# Reading a nanobody interface through its mutants

The target is a MoaD/ThiS family protein.

Target sequence: MELMLRFFANFRETVGQKTIRREYADGSTVGDVLRDLSDEHPKMELFDDDGSLREYLTVMKEGRDITYIDGLETELTDGDRVSVFPPVAGGSRSSPHATHR

Starting nanobody, numbered sequentially: QLQLVESGGGLVQAGGSMRLSCAASGSIINSDMGWHRQAPGKQRELVAAIDSKDTLLDDSVKGRFTISRDNTKNTVYLQMNSLKVEDTAVYYCARIGGLGSDLDYWGQGTQVTVSS

Modelled complex:
């Protein structure tokens, strides 16, 4: 299946492109895509040291945040768009998790 | 320090329309901007995003909301049509993604209340 990966803000700069078309095996998940991106672009810092997705990232399948589907286990289908947003910088007023380090 | 000020919220009947504005204290021409909302008892969620060329809308608002911006006024807009009671929330403007910068990136929010 072919996916369309879309990047915002500093993620677009890190990847070097706004949109990438990429082939994945049928039944691949959002987690599979993000792991590949993390391996290719460690500076995106998509995952914490414990292997969990970094907090305050937004990842959307088409127009729906994956937290309302199955998170990293969200299944993808041919032609899906996966959009990856970095955190809102400094979100210190809204959540203690942004300042965990 | 970039400051963002939301305005345009208020009370509106279901099926109505409303336009929110987000005025920035500095240039946003090279920034990706978003509108987020937080309903009572829920987490803040992305509603719409805009970069230099493209927009993205959450599925729950697709076809009803439009995000746009005017870089000469350093202002981002959220046009909300066909409003539903579930759209009731505090709406926040934000600059998406920093480079670990020292700046605050959320506005104070503007309340939108949709009555049936």
């Amino acid at each position: 299946m072919e996916l369309m990966l879309r990047f915002f803000a500093n993620f677009r700069e890190t990847v070097g492109q706004k949109t990438i078309r990429r082939e994945y095996a049928d039944g691949s998940t959002v987690g599979d895509v993000l792991r590949d991106l993390s391996d290719e672009h460690p500076k995106m810092e998509l995952f914490d040291d414990d292997g969990s997705l970094r907090e305050y990232l937004t990842v959307m399948k088409e127009g729906r945040d994956i937290t309302y589907i199955d998170g990293l286990e969200t299944e993808l289908t041919d032609g899906d768009r996966v959009s990856v947003f970095p955190p809102v910088a400094g979100g210190s007023r809204s959540s203690p998790h942004a300042t965990h380090r | 320090q970039l400051q963002l000020v939301e305005s345009g919220g208020g009370l509106v009947q279901a099926g109505g329309s409303m336009r929110l504005s987000c005025a920035a204290s500095g240039s946003i021409i090279n920034s990706d901007m978003g509108w987020h909302r937080q309903a009572p008892g829920k987490q803040r969620e992305l509603v719409a995003a805009i970069d230099s060329k493209d927009t993205l809308l959450d599925d729950s608002v697709k076809g009803r909301f439009t995000i746009s911006r005017d870089n000469t006024k350093n202002t981002v807009y959220l046009q909300m049509n066909s409003l539903k009671v579930e759209d009731t929330a505090v709406y926040y403007c934000a600059r998406i993604g920093g480079l670990g910068s020292d700046l605050d990136y959320w506005g104070q929010g503007t309340q939108v209340t949709v009555s049936s």

Every structure and binding effect here is a computer model's prediction, not a measurement.

## 1. D54G and L57T

Binder D54 forms a salt bridge with target R6, while binder L57 grazes target G63. True or false: the D54G/L57T mutant is predicted to bind less tightly than the start.

Result: True, far less tightly. The model finds no reliable pose. Losing the salt bridge may matter, but neither substitution is tested alone. The start remains the working design, which changes only when a mutant beats it.

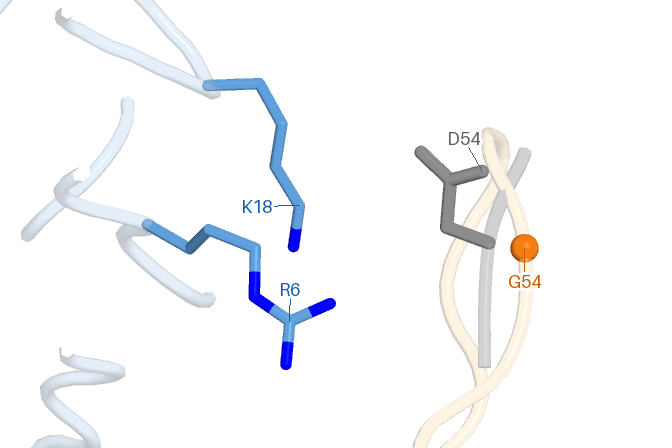
D54G near target R6 and K18, with the old side chain gray, the new orange and target residues blue. In every panel, a dashed line is a polar contact in that particular model; a bond that most other predictions lack is treated as absent in the text.

## 2. L56Y

Binder L56 rests against target M60 and F85. Does L56Y weaken or strengthen the predicted grip?

Result: It weakens it. The binder's placement becomes uncertain, suggesting that tyrosine is too large or polar for this hydrophobic patch.

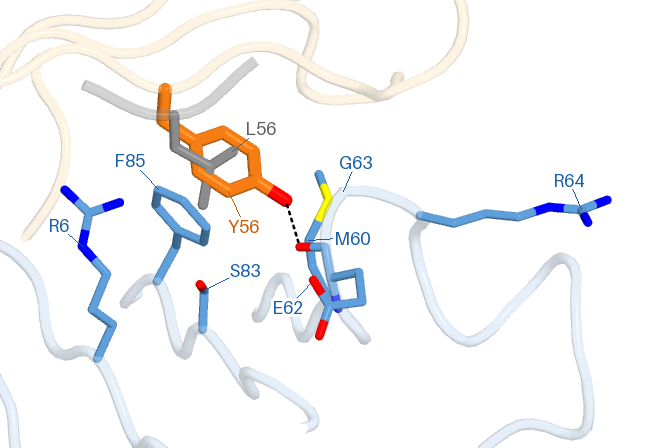
L56Y near target M60, S83 and F85.

## 3. L103P and Y105R

In the binder's CDR3 loop, L103 brushes target A89 and G90, and Y105 lies against that same glycine. Do L103P and Y105R weaken the modelled interaction?

Result: Yes, severely. No convincing complex emerges. Proline may distort the loop, or arginine may substitute poorly for the aromatic ring.

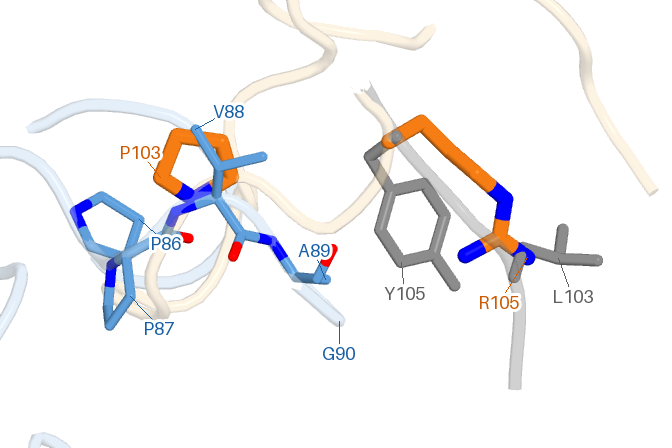
L103P and Y105R, overlaid on the earlier pose, near target P86 through G90.

## 4. G98W

Binder G98 lightly touches target N10. Does G98W make the predicted association less stable?

Result: No, stability is about the same. Tryptophan settles against target N10 and the pose shifts, but the added contact brings no net gain, so glycine stays.

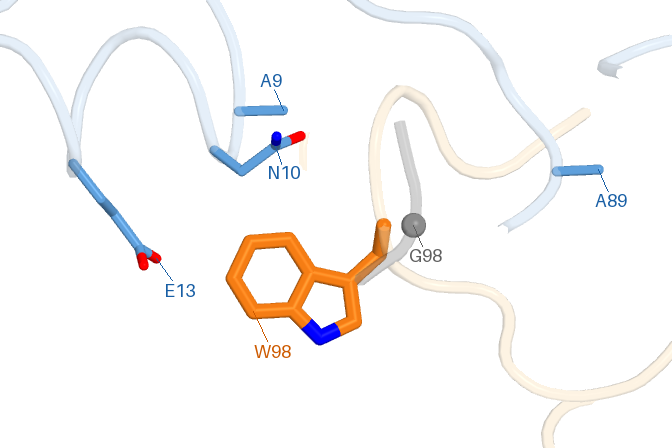
G98W near target A9, N10 and E13.

## 5. A49L and L99N

Binder A49 sits against target F85, while binder L99 has no consistent partner. With A49L and L99N, which way does predicted binding move?

Result: Sharply downward. The model cannot place the binder reliably. Leucine may crowd target F85, though L99N could also contribute.

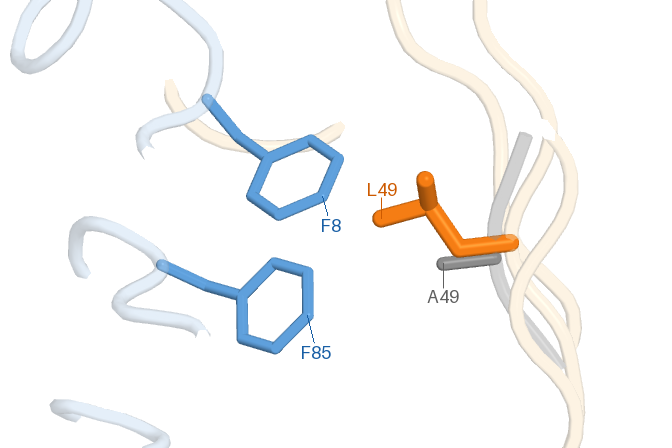
A49L near target F8 and F85.

## 6. T55N and D58Y

Binder T55 skims target R6, and binder D58 leans on target M60. Can T55N with D58Y be regarded as beneficial for predicted binding?

Result: No, the pair is highly detrimental. Tyrosine's bulk is one possible cause, but there is no dependable pose to check.

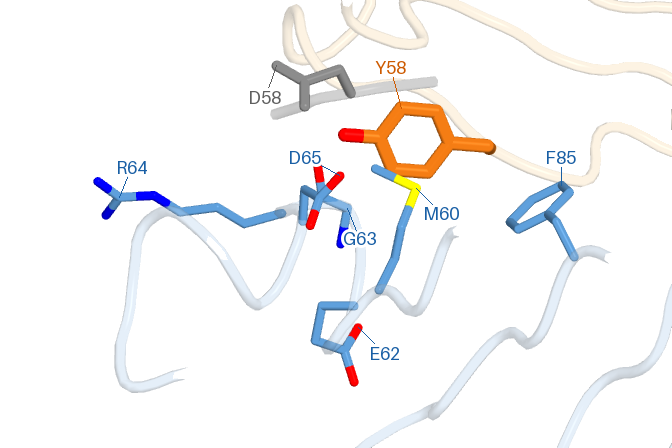
D58Y, overlaid on the earlier pose, near target M60, G63 and R64.

## 7. L57Y and G97P

Binder L57 grazes target G63, and binder G97 shares a backbone hydrogen bond with target P87. True or false: the L57Y/G97P mutant is predicted to bind less tightly than the working design.

Result: False; it is predicted to bind more tightly, and both substitutions are kept. The pose shifts. Binder Y57 still grazes target G63, while binder P97 trades the hydrogen bond for light contact with target A9, N10, P86 and P87. Proline may usefully stiffen CDR3, although either substitution could be responsible.

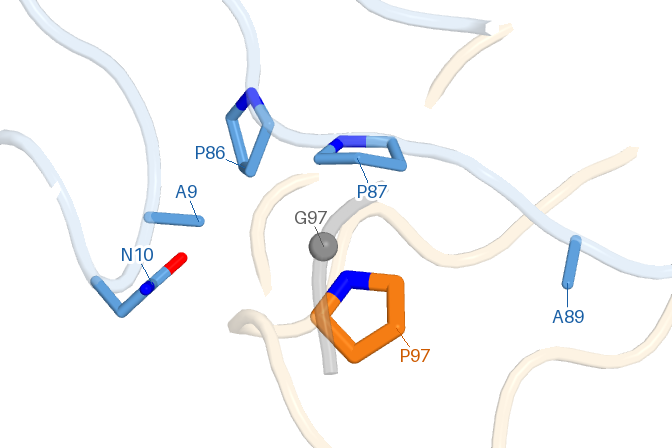
G97P near target A9, N10, P86 and P87.

## 8. L99R and D104Y

Binder L99 now brushes target N10, and binder D104 rests on target V88. Do L99R and D104Y weaken or strengthen the predicted grip?

Result: They weaken it. The arginine's backbone hydrogen-bonds to target E13, and the tyrosine lies along target P86 through V88, hydrogen-bonding to the P86 backbone. However, the pose shifts and binder W106 leaves target A89, which may outweigh those gains.

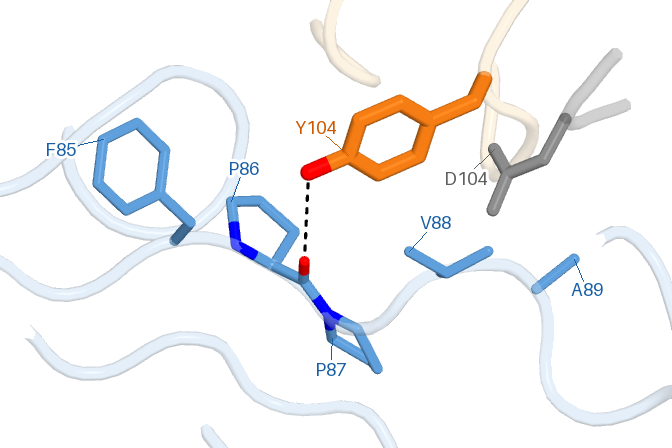
D104Y near target P86, P87 and V88.

## 9. P97Y and L99N

Binder P97 skims target A9, N10, P86 and P87, and binder L99 just reaches target N10. Do P97Y and L99N weaken the modelled interaction?

Result: Yes, they weaken it. Tyrosine keeps the light contacts and adds target V88, while asparagine finds no lasting partner. Losing proline's rigidity or leucine's nonpolar surface could explain the decline.

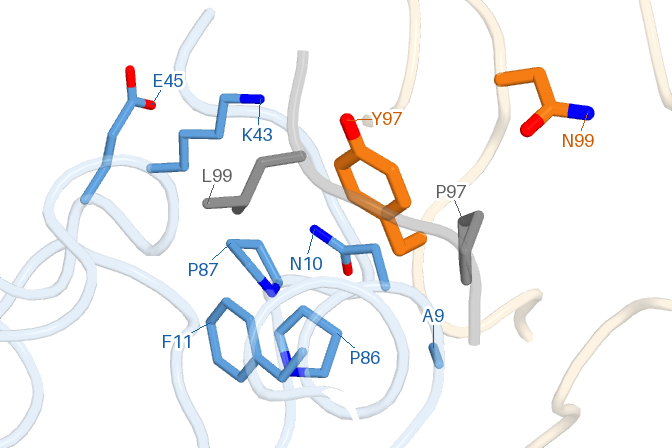
P97Y and L99N near target A9, N10, P86 and P87.

## 10. I96H

Binder I96 nestles among target A9, F85, P86 and V88. Does I96H make the predicted association less stable?

Result: Yes, much less stable. Histidine retains only target F85 and V88, and polar contacts rearrange elsewhere. Its polar ring probably suits this greasy surface poorly.

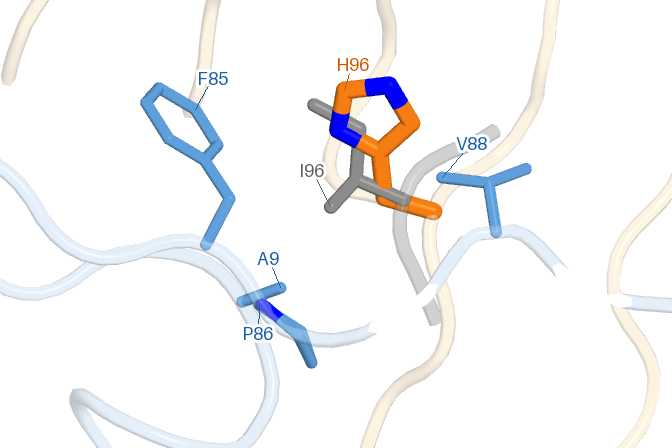
I96H near target A9, F85, P86 and V88.

## 11. N30G and L56V

Binder N30 makes no regular contact, while binder L56 fits against target F8, M60 and F85. With N30G and L56V, which way does predicted binding move?

Result: Downward. Glycine remains out of contact, and valine keeps both phenylalanines but loses target M60. Valine may be too short, though N30G cannot be ruled out.

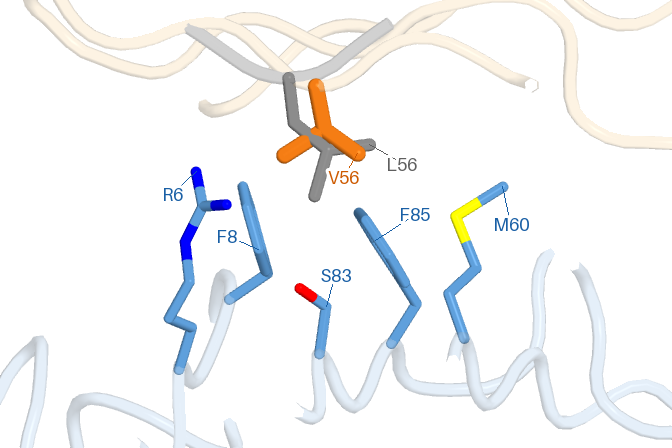
L56V near target F8, M60 and F85.

## 12. D54G and I96L

Binder D54 now forms a salt bridge with target K18, and binder I96 contacts target A9, F85, P86 and V88. Can D54G with I96L be regarded as beneficial for predicted binding?

Result: No, the pair is strongly detrimental. Glycine merely grazes target R6, leucine meets target F8 and F85, and binder P97 settles onto target P86. The lost salt bridge, altered packing or both may be responsible.

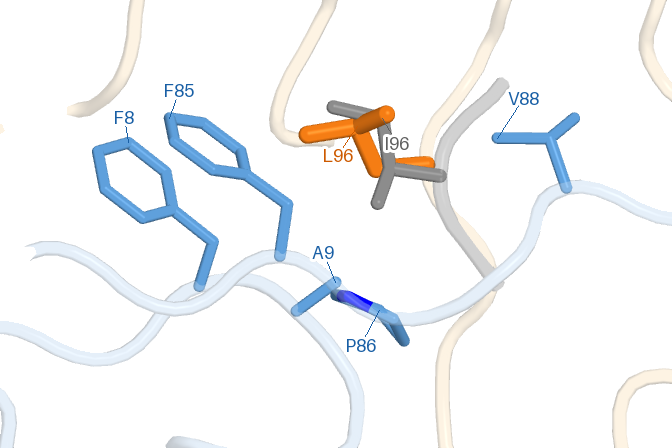
I96L near target F8, F85 and V88.

## 13. G98A

Binder G98 brushes target N10. True or false: the G98A mutant is predicted to bind less tightly than the working design.

Result: True. Alanine keeps that faint contact, but the pose shifts and binder W106 loses target A89. Size alone seems an unlikely cause, since tryptophan is tolerated here in the starting design; the neighbouring proline may make the loop less forgiving.

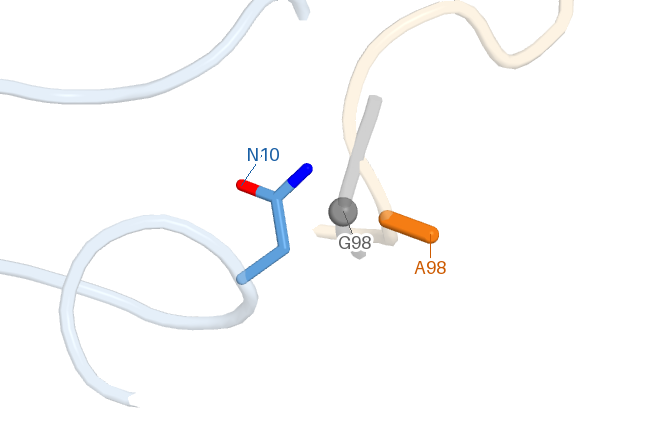
G98A near target N10.

## 14. L99P

Binder L99 makes glancing contact with target N10. Does L99P weaken or strengthen the predicted grip?

Result: It weakens it. Proline touches the same residue just as lightly, so the contacts do not explain the loss.

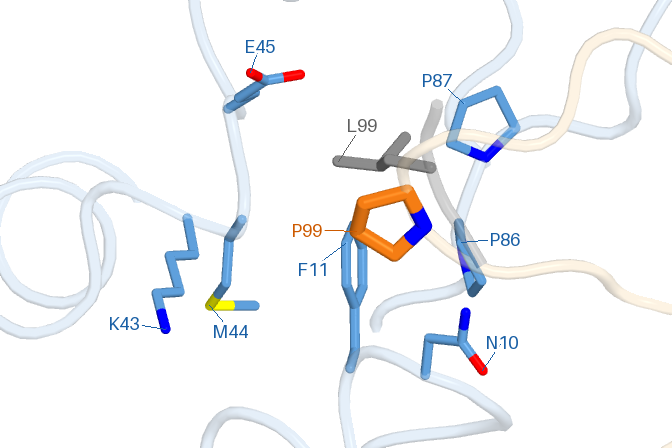
L99P near target N10, F11 and P87.

## 15. D58L

Binder D58 now only skims target M60 and G63. Does D58L weaken the modelled interaction?

Result: No, it is predicted to tighten, and D58L joins the working design. Leucine's own contacts stay light, but binder D59 gains a hydrogen bond to the target G63 backbone, and binder P97 and L103 settle onto target P86 and A89, respectively. Binder E45 loses target Y68, and binder L56 loses target M60. Removing a charge beside methionine, without adding a bulky ring, may help.

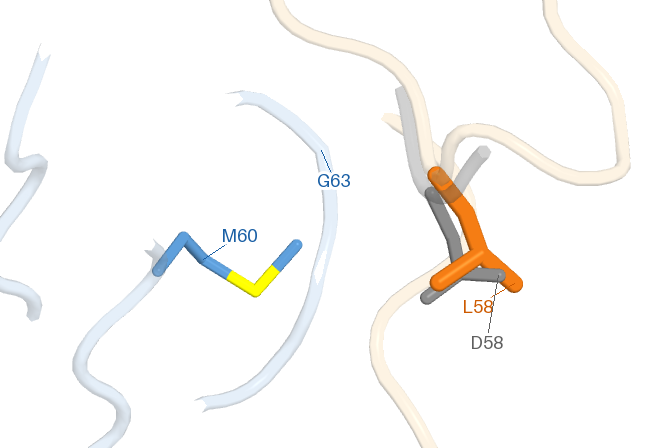
D58L near target M60 and G63.

## 16. I96F

Binder I96 now lies against target F8, A9, F85 and P86. Does I96F make the predicted association less stable?

Result: No, it becomes more stable, and I96F is carried forward. Phenylalanine contacts target F85 and V88. Binder A94 gains target V88 as binder P97 loses it, and binder Y105 leaves target R93. Histidine reaches the same partners yet fares badly, suggesting that the ring needs to be nonpolar.

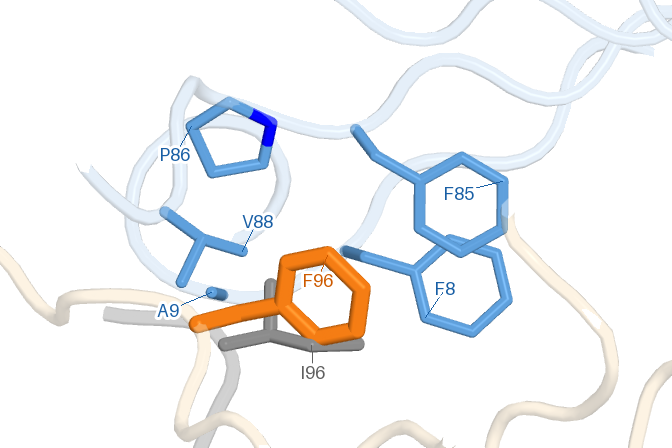
I96F near target F8, F85 and V88.

## 17. Y105F

Binder Y105 now has no steady partner. With Y105F, which way does predicted binding move?

Result: Neither way, so tyrosine stays. Phenylalanine meets target P96 without evident benefit, and the hydroxyl appears dispensable.

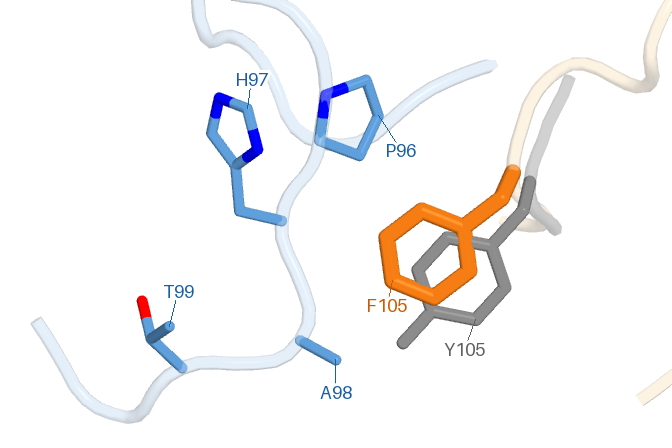
Y105F near target P96 through T99.

## 18. D32Q

Binder D32 contacts target F8 and A9, hydrogen-bonds to the latter's backbone and forms a salt bridge with target R12. Can D32Q be regarded as beneficial for predicted binding?

Result: No, it is very detrimental. Glutamine preserves the target A9 contacts but loses F8 and R12, and binder P97 loses a hydrogen bond to target N10. Although binder D51 picks up target R12, the negative charge seems to be needed at position 32.

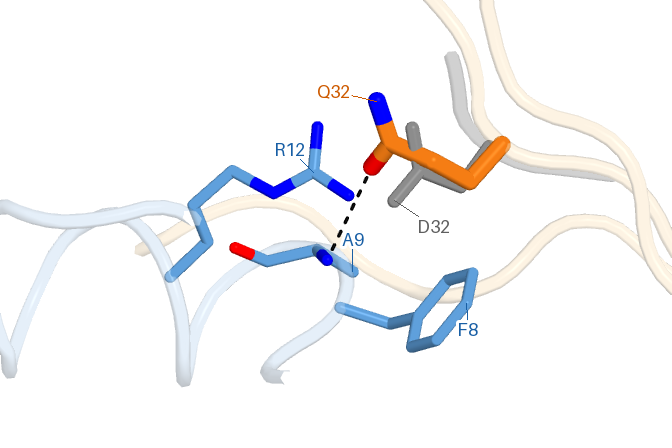
D32Q near target F8, A9 and R12.

## What this target wants

The best design carries L57Y, D58L, I96F and G97P, and is predicted to bind far better than the start.

Final sequence: QLQLVESGGGLVQAGGSMRLSCAASGSIINSDMGWHRQAPGKQRELVAAIDSKDTLYLDSVKGRFTISRDNTKNTVYLQMNSLKVEDTAVYYCARFPGLGSDLDYWGQGTQVTVSS

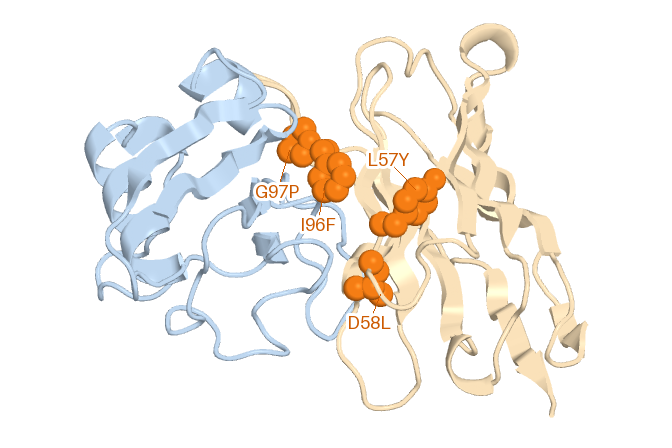
The final complex, with the target pale blue, the binder pale orange and substituted side chains as orange spheres.

The predictions favor a hydrophobic core around target F85, supplied by binder L46, A49, L56 and F96, with binder A94 and W106 covering target V88. On the binder, they prefer phenylalanine at 96 and leucine at 56 and 58. Alanine at 49, tyrosine at 57 and proline at 97 also look suitable, though only paired substitutions support them.

Around that core, the models favor acidic side chains facing the target's basic ones: most clearly binder D32 with target R12, and more tentatively binder D51 and D54 with target K18.

They argue against neutralizing binder D32, or placing histidine at 96, tyrosine at 56, proline at 99 or alanine at 98 beside binder P97. Extra contacts alone do not ensure better predicted binding.